User: My target is a post-transcriptional regulator from Erysipelotrichales: MYSINRLPKDIHFLIHSKAFEFGNEGIQKIDAQDIKDYLYNVTWKNKSELEYCDIIDDIMSLSFSVVFDYLKTKVIIEAKNKNISDFNDLIFK

My starting design is an 88-residue minibinder: PSIEEYVKKFLDDPKIKKLFEYVSDLVDMKKNKNSDLSEEEIEDKLSEAQAFYQQQIYLFFKKEKINDREEKKEITDELIERFFELLN

This is the structural model for those sequences.
């Protein structure tokens, strides 16, 4: 059982590995921070503790299109509530 | 197949046996301090090896078509315990 507020180093490496996988599949890069953002704000939104198998499944089953669509939607909402410069940083990193 | 049969099947994979040898070598380097690598570099390599192991667990479940969450939990918990035993 793991707290999602404090992921161990091996889970961070797993997320980075997933980001690398996405880079090989797409023209536009999704980095590890983008994946963390999706996991914390969507997949794990209402969860405080997860089984190790759930963490692995949640990270490994991510699709490029789902994460990309999330980032596009988040940017639109943030642009409505925030400065355009934040929008450019999120999309082009 | 039983939980134990799946665990055995996973651990018998040559890639996993090779990984366990690699991890054991890293642990020995850390304990004996007889390596060109810093302690930080060894810890990073151990964490990277654990992430690779986790990827193999996921791929194993897909290959074996294991979809039941409780079955996956039991197998994963045993496999993770086996990996942690190497770190001691």
């Amino acid at each position: 059982m793991y707290s999602i507020n404090r992921l161990p180093k091996d889970i961070h490496f797993l997320i980075h590995s997933k980001a690398f996988e996405f880079g090989n599949e797409g023209i536009q890069k999704i980095d590890a921070q983008d994946i963390k953002d999706y996991l914390y704000n969507v997949t794990w939104k209402n969860k405080s503790e997860l089984e190790y198998c759930d963490i692995i499944d949640d990270i490994m089953s991510l699709s490029f299109s789902v994460v990309f669509d999330y980032l596009k939607t988040k940017v639109i909402i943030e642009a409505k509530n925030k400065n355009i410069s934040d929008f450019n940083d999120l999309i082009f990193k | 197949p039983s939980i134990e049969e799946y665990v055995k099947k996973f651990l018998d994979d040559p890639k996993i046996k090779k990984l366990f040898e690699y991890v054991s070598d890293l642990v020995d380097m850390k304990k004996n301090k007889n390596s060109d690598l810093s302690e930080e570099e060894i810890e990073d390599k151990l964490s990277e090896a654990q992430a690779f192991y986790q990827q193999q667990i996921y791929l194993f479940f897909k290959k074996e078509k294991i979809n039941d969450r409780e079955e996956k939990k039991e197998i994963t918990d045993e496999l993770i315990e086996r990996f942690f035993e190497l770190l001691n």

How does it sit?

Advisor: Structures and outcomes here are all computed, not measured. The binder's third helix lies against target Lys9, Asp10, Phe13, Leu14, Tyr52, Ile56 and Met60. Its fourth helix meets target Glu51 to Cys53 and forms salt bridges with target Asp54 and Asp57.

User: Is editing the binder with p.Gln54Tyr and p.Lys73Val favourable?

Advisor: No, it is predicted to be very unfavourable. Binder Gln54 hydrogen-bonds to target Asp10 and Tyr52, while Lys73 rests against target Glu51 and Cys53. The variant has no reliable pose, perhaps because tyrosine crowds the site.

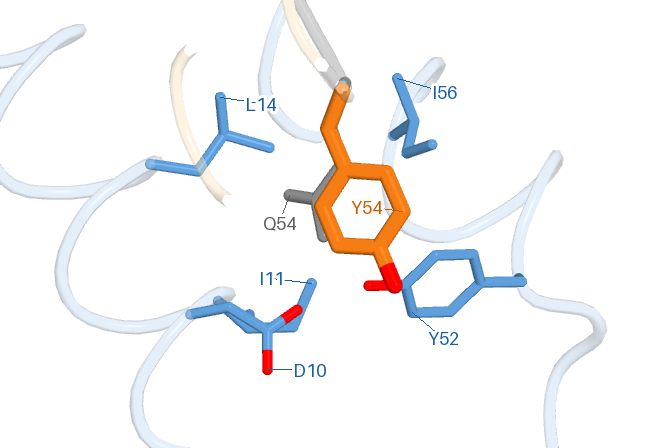
The edit p.Gln54Tyr is overlaid on the parent pose near target Asp10 and Tyr52, with the old side chain gray, the new orange and target residues blue. The close-ups each come from a single predicted structure, whose polar contacts are dashed; the text follows the consensus of the predictions, so the two can differ.

User: What happens to affinity with p.Glu48Pro and p.Ile80Asp?

Advisor: Predicted affinity falls sharply, leaving no dependable pose. Proline may disrupt the third helix near target Phe13, and aspartate puts a charge where Ile80 covers target Tyr52.

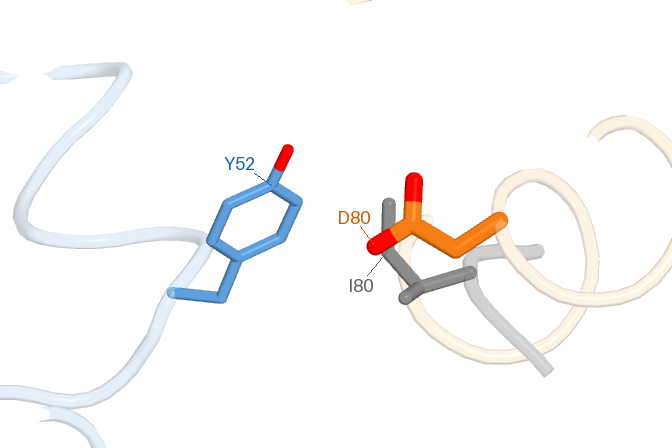
The edit p.Ile80Asp is shown beside target Tyr52.

User: Do p.Arg69Glu and p.Lys73His help, hurt or do neither?

Advisor: They hurt badly in the prediction, and the docking becomes uncertain. Glutamate would turn Arg69's salt bridge with target Asp54 into repulsion, while histidine removes most of the positive charge near target Glu51.

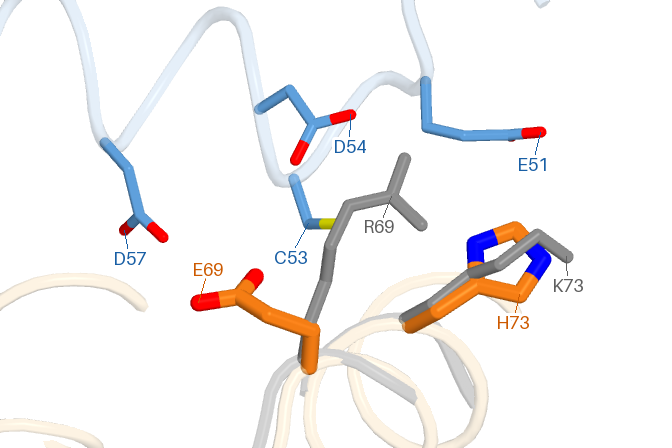
The edits p.Arg69Glu and p.Lys73His are overlaid on the parent pose near target Glu51, Cys53 and Asp54.

User: Are p.Gln55Leu and p.Thr76Tyr favourable?

Advisor: No, predicted binding is far worse, with no settled pose. Leucine cannot keep Gln55's hydrogen bond to target Ser17, and tyrosine may be too large where Thr76 meets target Cys53.

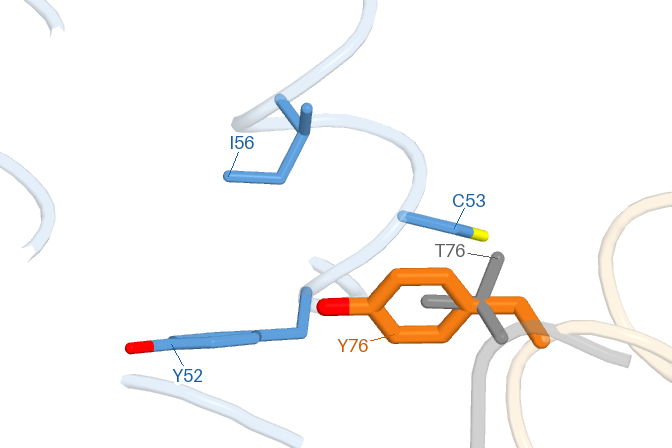
The edit p.Thr76Tyr is shown with target Tyr52, Cys53 and Ile56.

User: How does affinity respond to p.Gln50Met and p.Gln55Ala?

Advisor: Predicted affinity rises, making this the parent sequence. Met50 stays against target Asp10 but loses the hydrogen bond to target Tyr52. Ala55 keeps target Met60 and gives up Leu14 and Ser17. Those losses don't explain the gain, though a small residue may let the helix sit more comfortably.

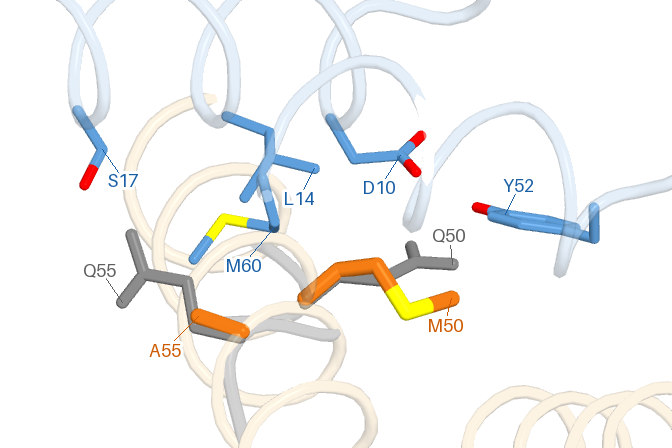
The edits p.Gln50Met and p.Gln55Ala are shown with target Asp10, Leu14, Ser17, Tyr52 and Met60.

User: How would you rate p.Gln54Val with p.Phe84Asn?

Advisor: Neutral in the prediction, so the parent sequence stays. Val54 loses glutamine's hydrogen bonds but nestles against target Leu14, Tyr52 and Ile56, which may compensate. Asn84 gives up only a glancing contact with target Tyr2.

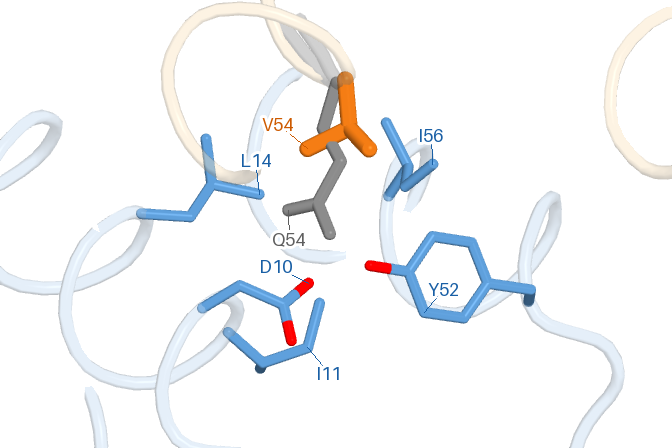
The edit p.Gln54Val is shown among target Asp10, Leu14, Tyr52 and Ile56.

User: Would p.Tyr58His and p.Arg69Leu be favourable?

Advisor: No, they are predicted to be strongly unfavourable, with no trustworthy pose. Tyr58 spreads over target Asp57, Met60 and Ser61, which the smaller histidine may cover poorly. Leucine cannot form the salt bridge to target Asp54.

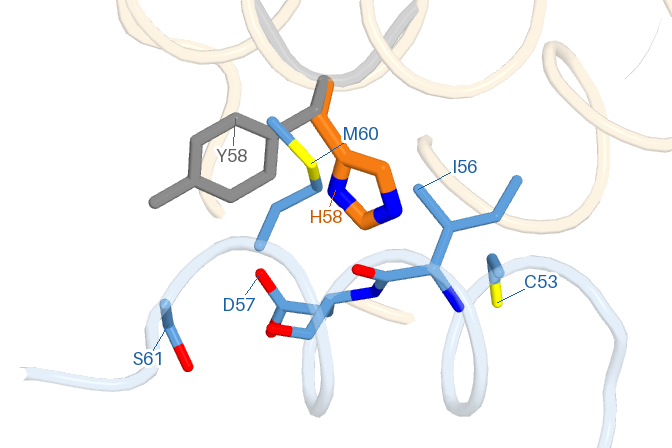
The edit p.Tyr58His is overlaid on the parent pose near target Asp57, Met60 and Ser61.

User: What do p.Met50Tyr, p.Ala55Arg and p.Arg69Gln do to affinity?

Advisor: Modelled affinity drops steeply, and no clear pose emerges. Larger side chains may crowd target Asp10 and Met60, while glutamine lacks the charge to pair with target Asp54.

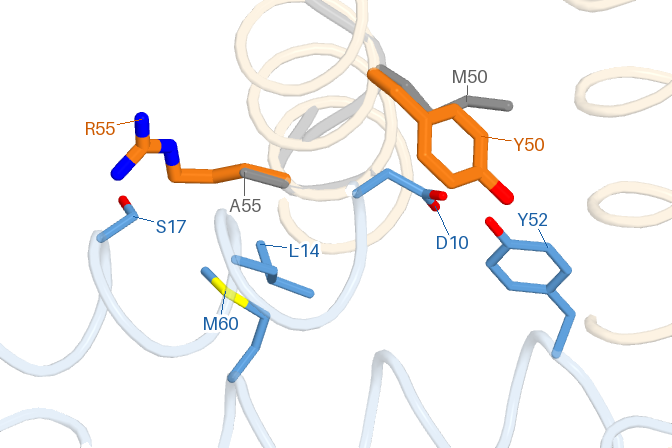
The edits p.Met50Tyr and p.Ala55Arg are overlaid on the parent pose near target Asp10 and Met60.

User: Do p.Ala55Glu and p.Tyr58Ile help or hurt?

Advisor: They hurt predicted binding severely, leaving the placement uncertain. Both positions touch target Met60, so a charge at one and a lost ring at the other could spoil that patch.

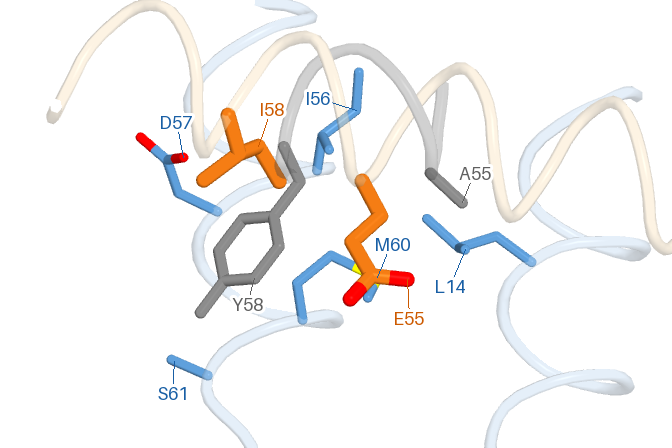
The edits p.Ala55Glu and p.Tyr58Ile are shown with target Leu14, Asp57 and Met60.

User: Is p.Ala55Ile with p.Tyr58Met favourable?

Advisor: No, the prediction is much worse, without a reliable pose. Both new residues are hydrophobic, which suggests that shape matters around target Met60, beyond greasiness alone.

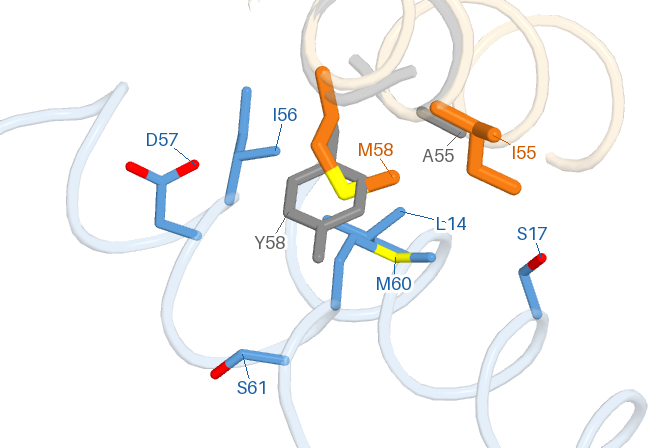
The edits p.Ala55Ile and p.Tyr58Met are shown with target Leu14, Asp57 and Met60.

User: Where does affinity go with p.Gln54Ile and p.Tyr58Leu?

Advisor: Predicted affinity plunges, and the pose is unresolved. Isoleucine cannot hydrogen-bond to target Asp10 or Tyr52, but the similar valine is tolerated, so I suspect the loss of Tyr58's ring against target Met60.

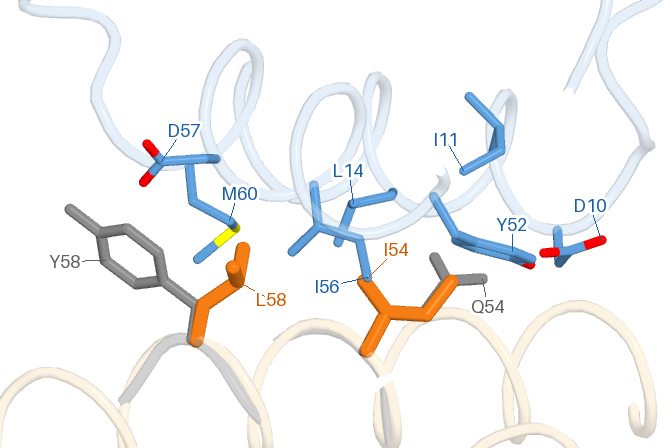
The edits p.Gln54Ile and p.Tyr58Leu are overlaid on the parent pose near target Asp10, Tyr52 and Met60.

User: How do p.Asp44Glu, p.Glu48Gln and p.Ile75Leu rate?

Advisor: Neutral for predicted binding, and they are not kept. Glu44 loses the salt bridge to target Lys9, but both it and Gln48 still touch target Phe13. Position 75 makes no lasting target contact either way.

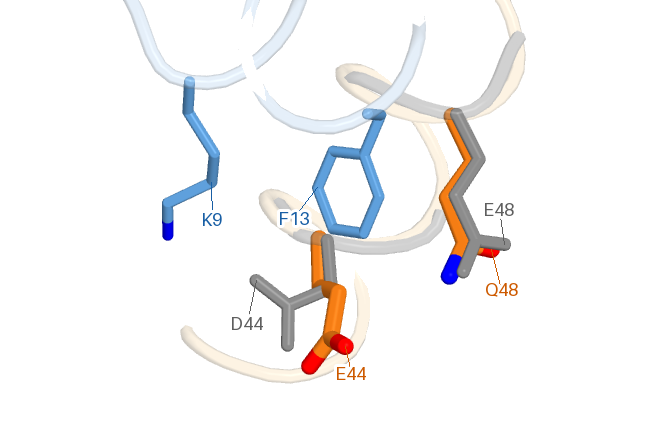
The edits p.Asp44Glu and p.Glu48Gln are shown with target Lys9 and Phe13.

User: Are p.Tyr58Ser, p.Arg69Met and p.Ile80Ser favourable?

Advisor: No, predicted binding is far poorer, with no convincing pose. The serines probably leave target Met60 and Tyr52 less covered, and methionine offers target Asp54 no charge.

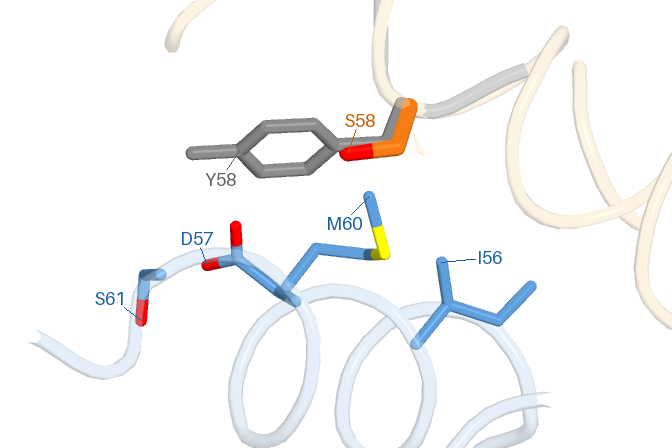
The edit p.Tyr58Ser is overlaid on the parent pose near target Asp57, Met60 and Ser61.

User: What happens to affinity with p.Glu48Asp, p.Ala51Asn and p.Gln54Met?

Advisor: Predicted affinity falls. Asp48 only grazes target Phe13. Asn51 gains target Ile11 and a hydrogen bond to target Asp10's backbone, but leaves Leu14. Met54 touches target Leu14, Tyr52 and Ile56 without glutamine's hydrogen bonds. The binder seems to shift, gaining contacts with target Tyr52 and Ile56 while Asp44 and Ser47 lose target Lys9.

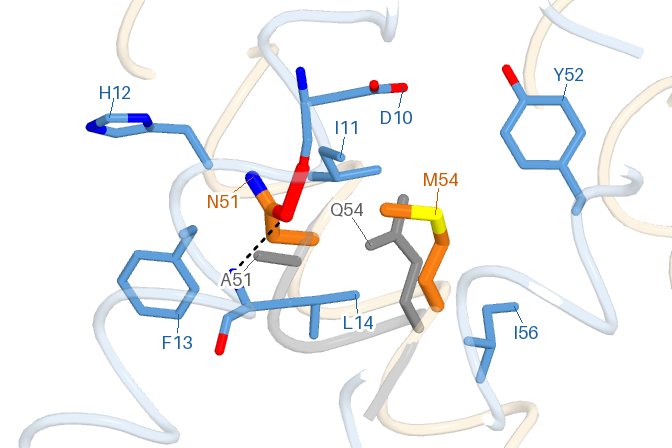
The edits p.Ala51Asn and p.Gln54Met are shown with target Asp10, Ile11, Phe13, Leu14 and Tyr52.

User: Do p.Ser47Ala, p.Glu48Gln and p.Phe52Lys help or hurt?

Advisor: They help in the prediction, and this becomes the parent sequence. Ala47 still meets target Lys9, Asp10 and Phe13, Gln48 still touches Phe13, and binder position 52 has no steady target contact. Unchanged contacts leave the gain unexplained, although alanine generally favours helices.

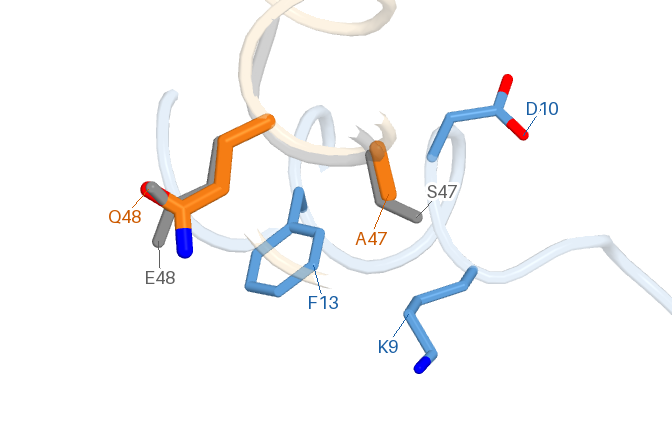
The edits p.Ser47Ala and p.Glu48Gln are shown with target Lys9, Asp10 and Phe13.

User: Is p.Met50Leu with p.Gln54Arg favourable?

Advisor: No, it is predicted to be highly unfavourable, with no dependable pose. Arginine might pair with target Asp10, but may not fit where Gln54 sits among target Leu14, Tyr52 and Ile56. Leucine also changes the shape facing Asp10.

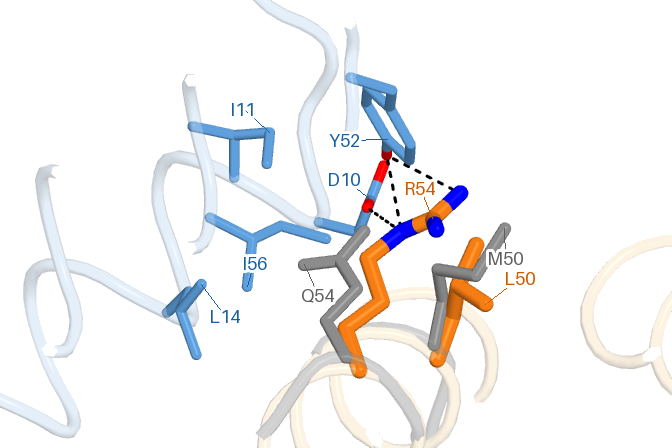
The edits p.Met50Leu and p.Gln54Arg are shown with target Asp10, Leu14, Tyr52 and Ile56.

User: How does affinity change with p.Gln54Asp and p.Lys65Gly?

Advisor: Predicted affinity rises, giving a new parent sequence. Binder Asp54 keeps the hydrogen bond to target Tyr52 and the packing on Leu14, Tyr52 and Ile56. However, it trades a hydrogen bond with target Asp10 for a like-charge approach, and Ala47 loses Asp10 too. The contacts don't account for the gain, which could come from Gly65, in a loop with no steady target contact.

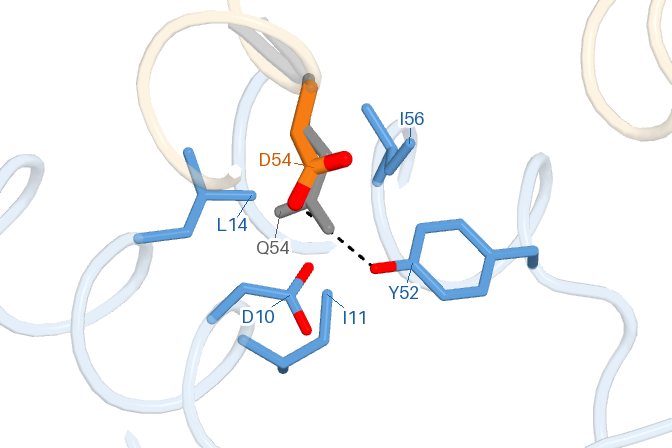
The edit p.Gln54Asp is shown among target Asp10, Leu14, Tyr52 and Ile56.

User: Which design is best overall?

Advisor: That variant, predicted to bind far better than the start, with a confident interface: PSIEEYVKKFLDDPKIKKLFEYVSDLVDMKKNKNSDLSEEEIEDKLAQAMAKYDAQIYLFFKKEGINDREEKKEITDELIERFFELLN

It carries p.Ser47Ala, p.Glu48Gln, p.Gln50Met, p.Phe52Lys, p.Gln54Asp, p.Gln55Ala and p.Lys65Gly.

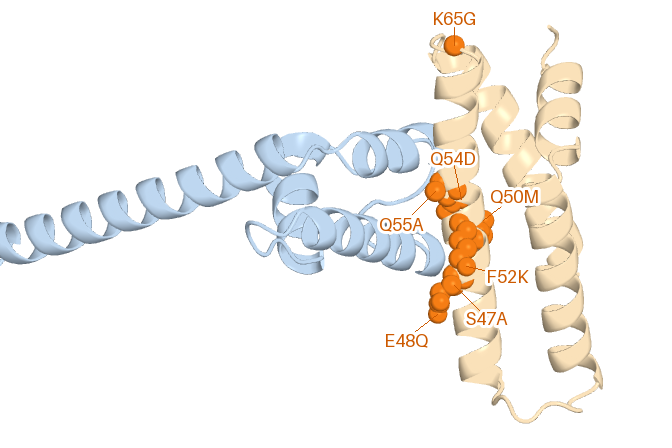
The final complex shows the target in pale blue, the binder in pale orange and side chains differing from the start as orange spheres.

User: What does this target want from a binder?

Advisor: Every variant combines edits, so individual roles are inferred. On the third helix, the predictions favour alanines at 47, 51 and 55 against target Phe13, Leu14 and Met60, methionine at 50 by target Asp10, and a compact residue at 54 against target Tyr52 and Ile56. They favour keeping Tyr58's ring over target Met60.

On the fourth helix, they favour positive Arg69, Lys72 and Lys73 facing target Asp54, Asp57 and Glu51, with modest Thr76 and hydrophobic Ile80 by target Tyr52. They argue against bulk at binder positions 54, 55 and 76, proline in the third helix, polar residues at 80, and replacing Tyr58 or Arg69.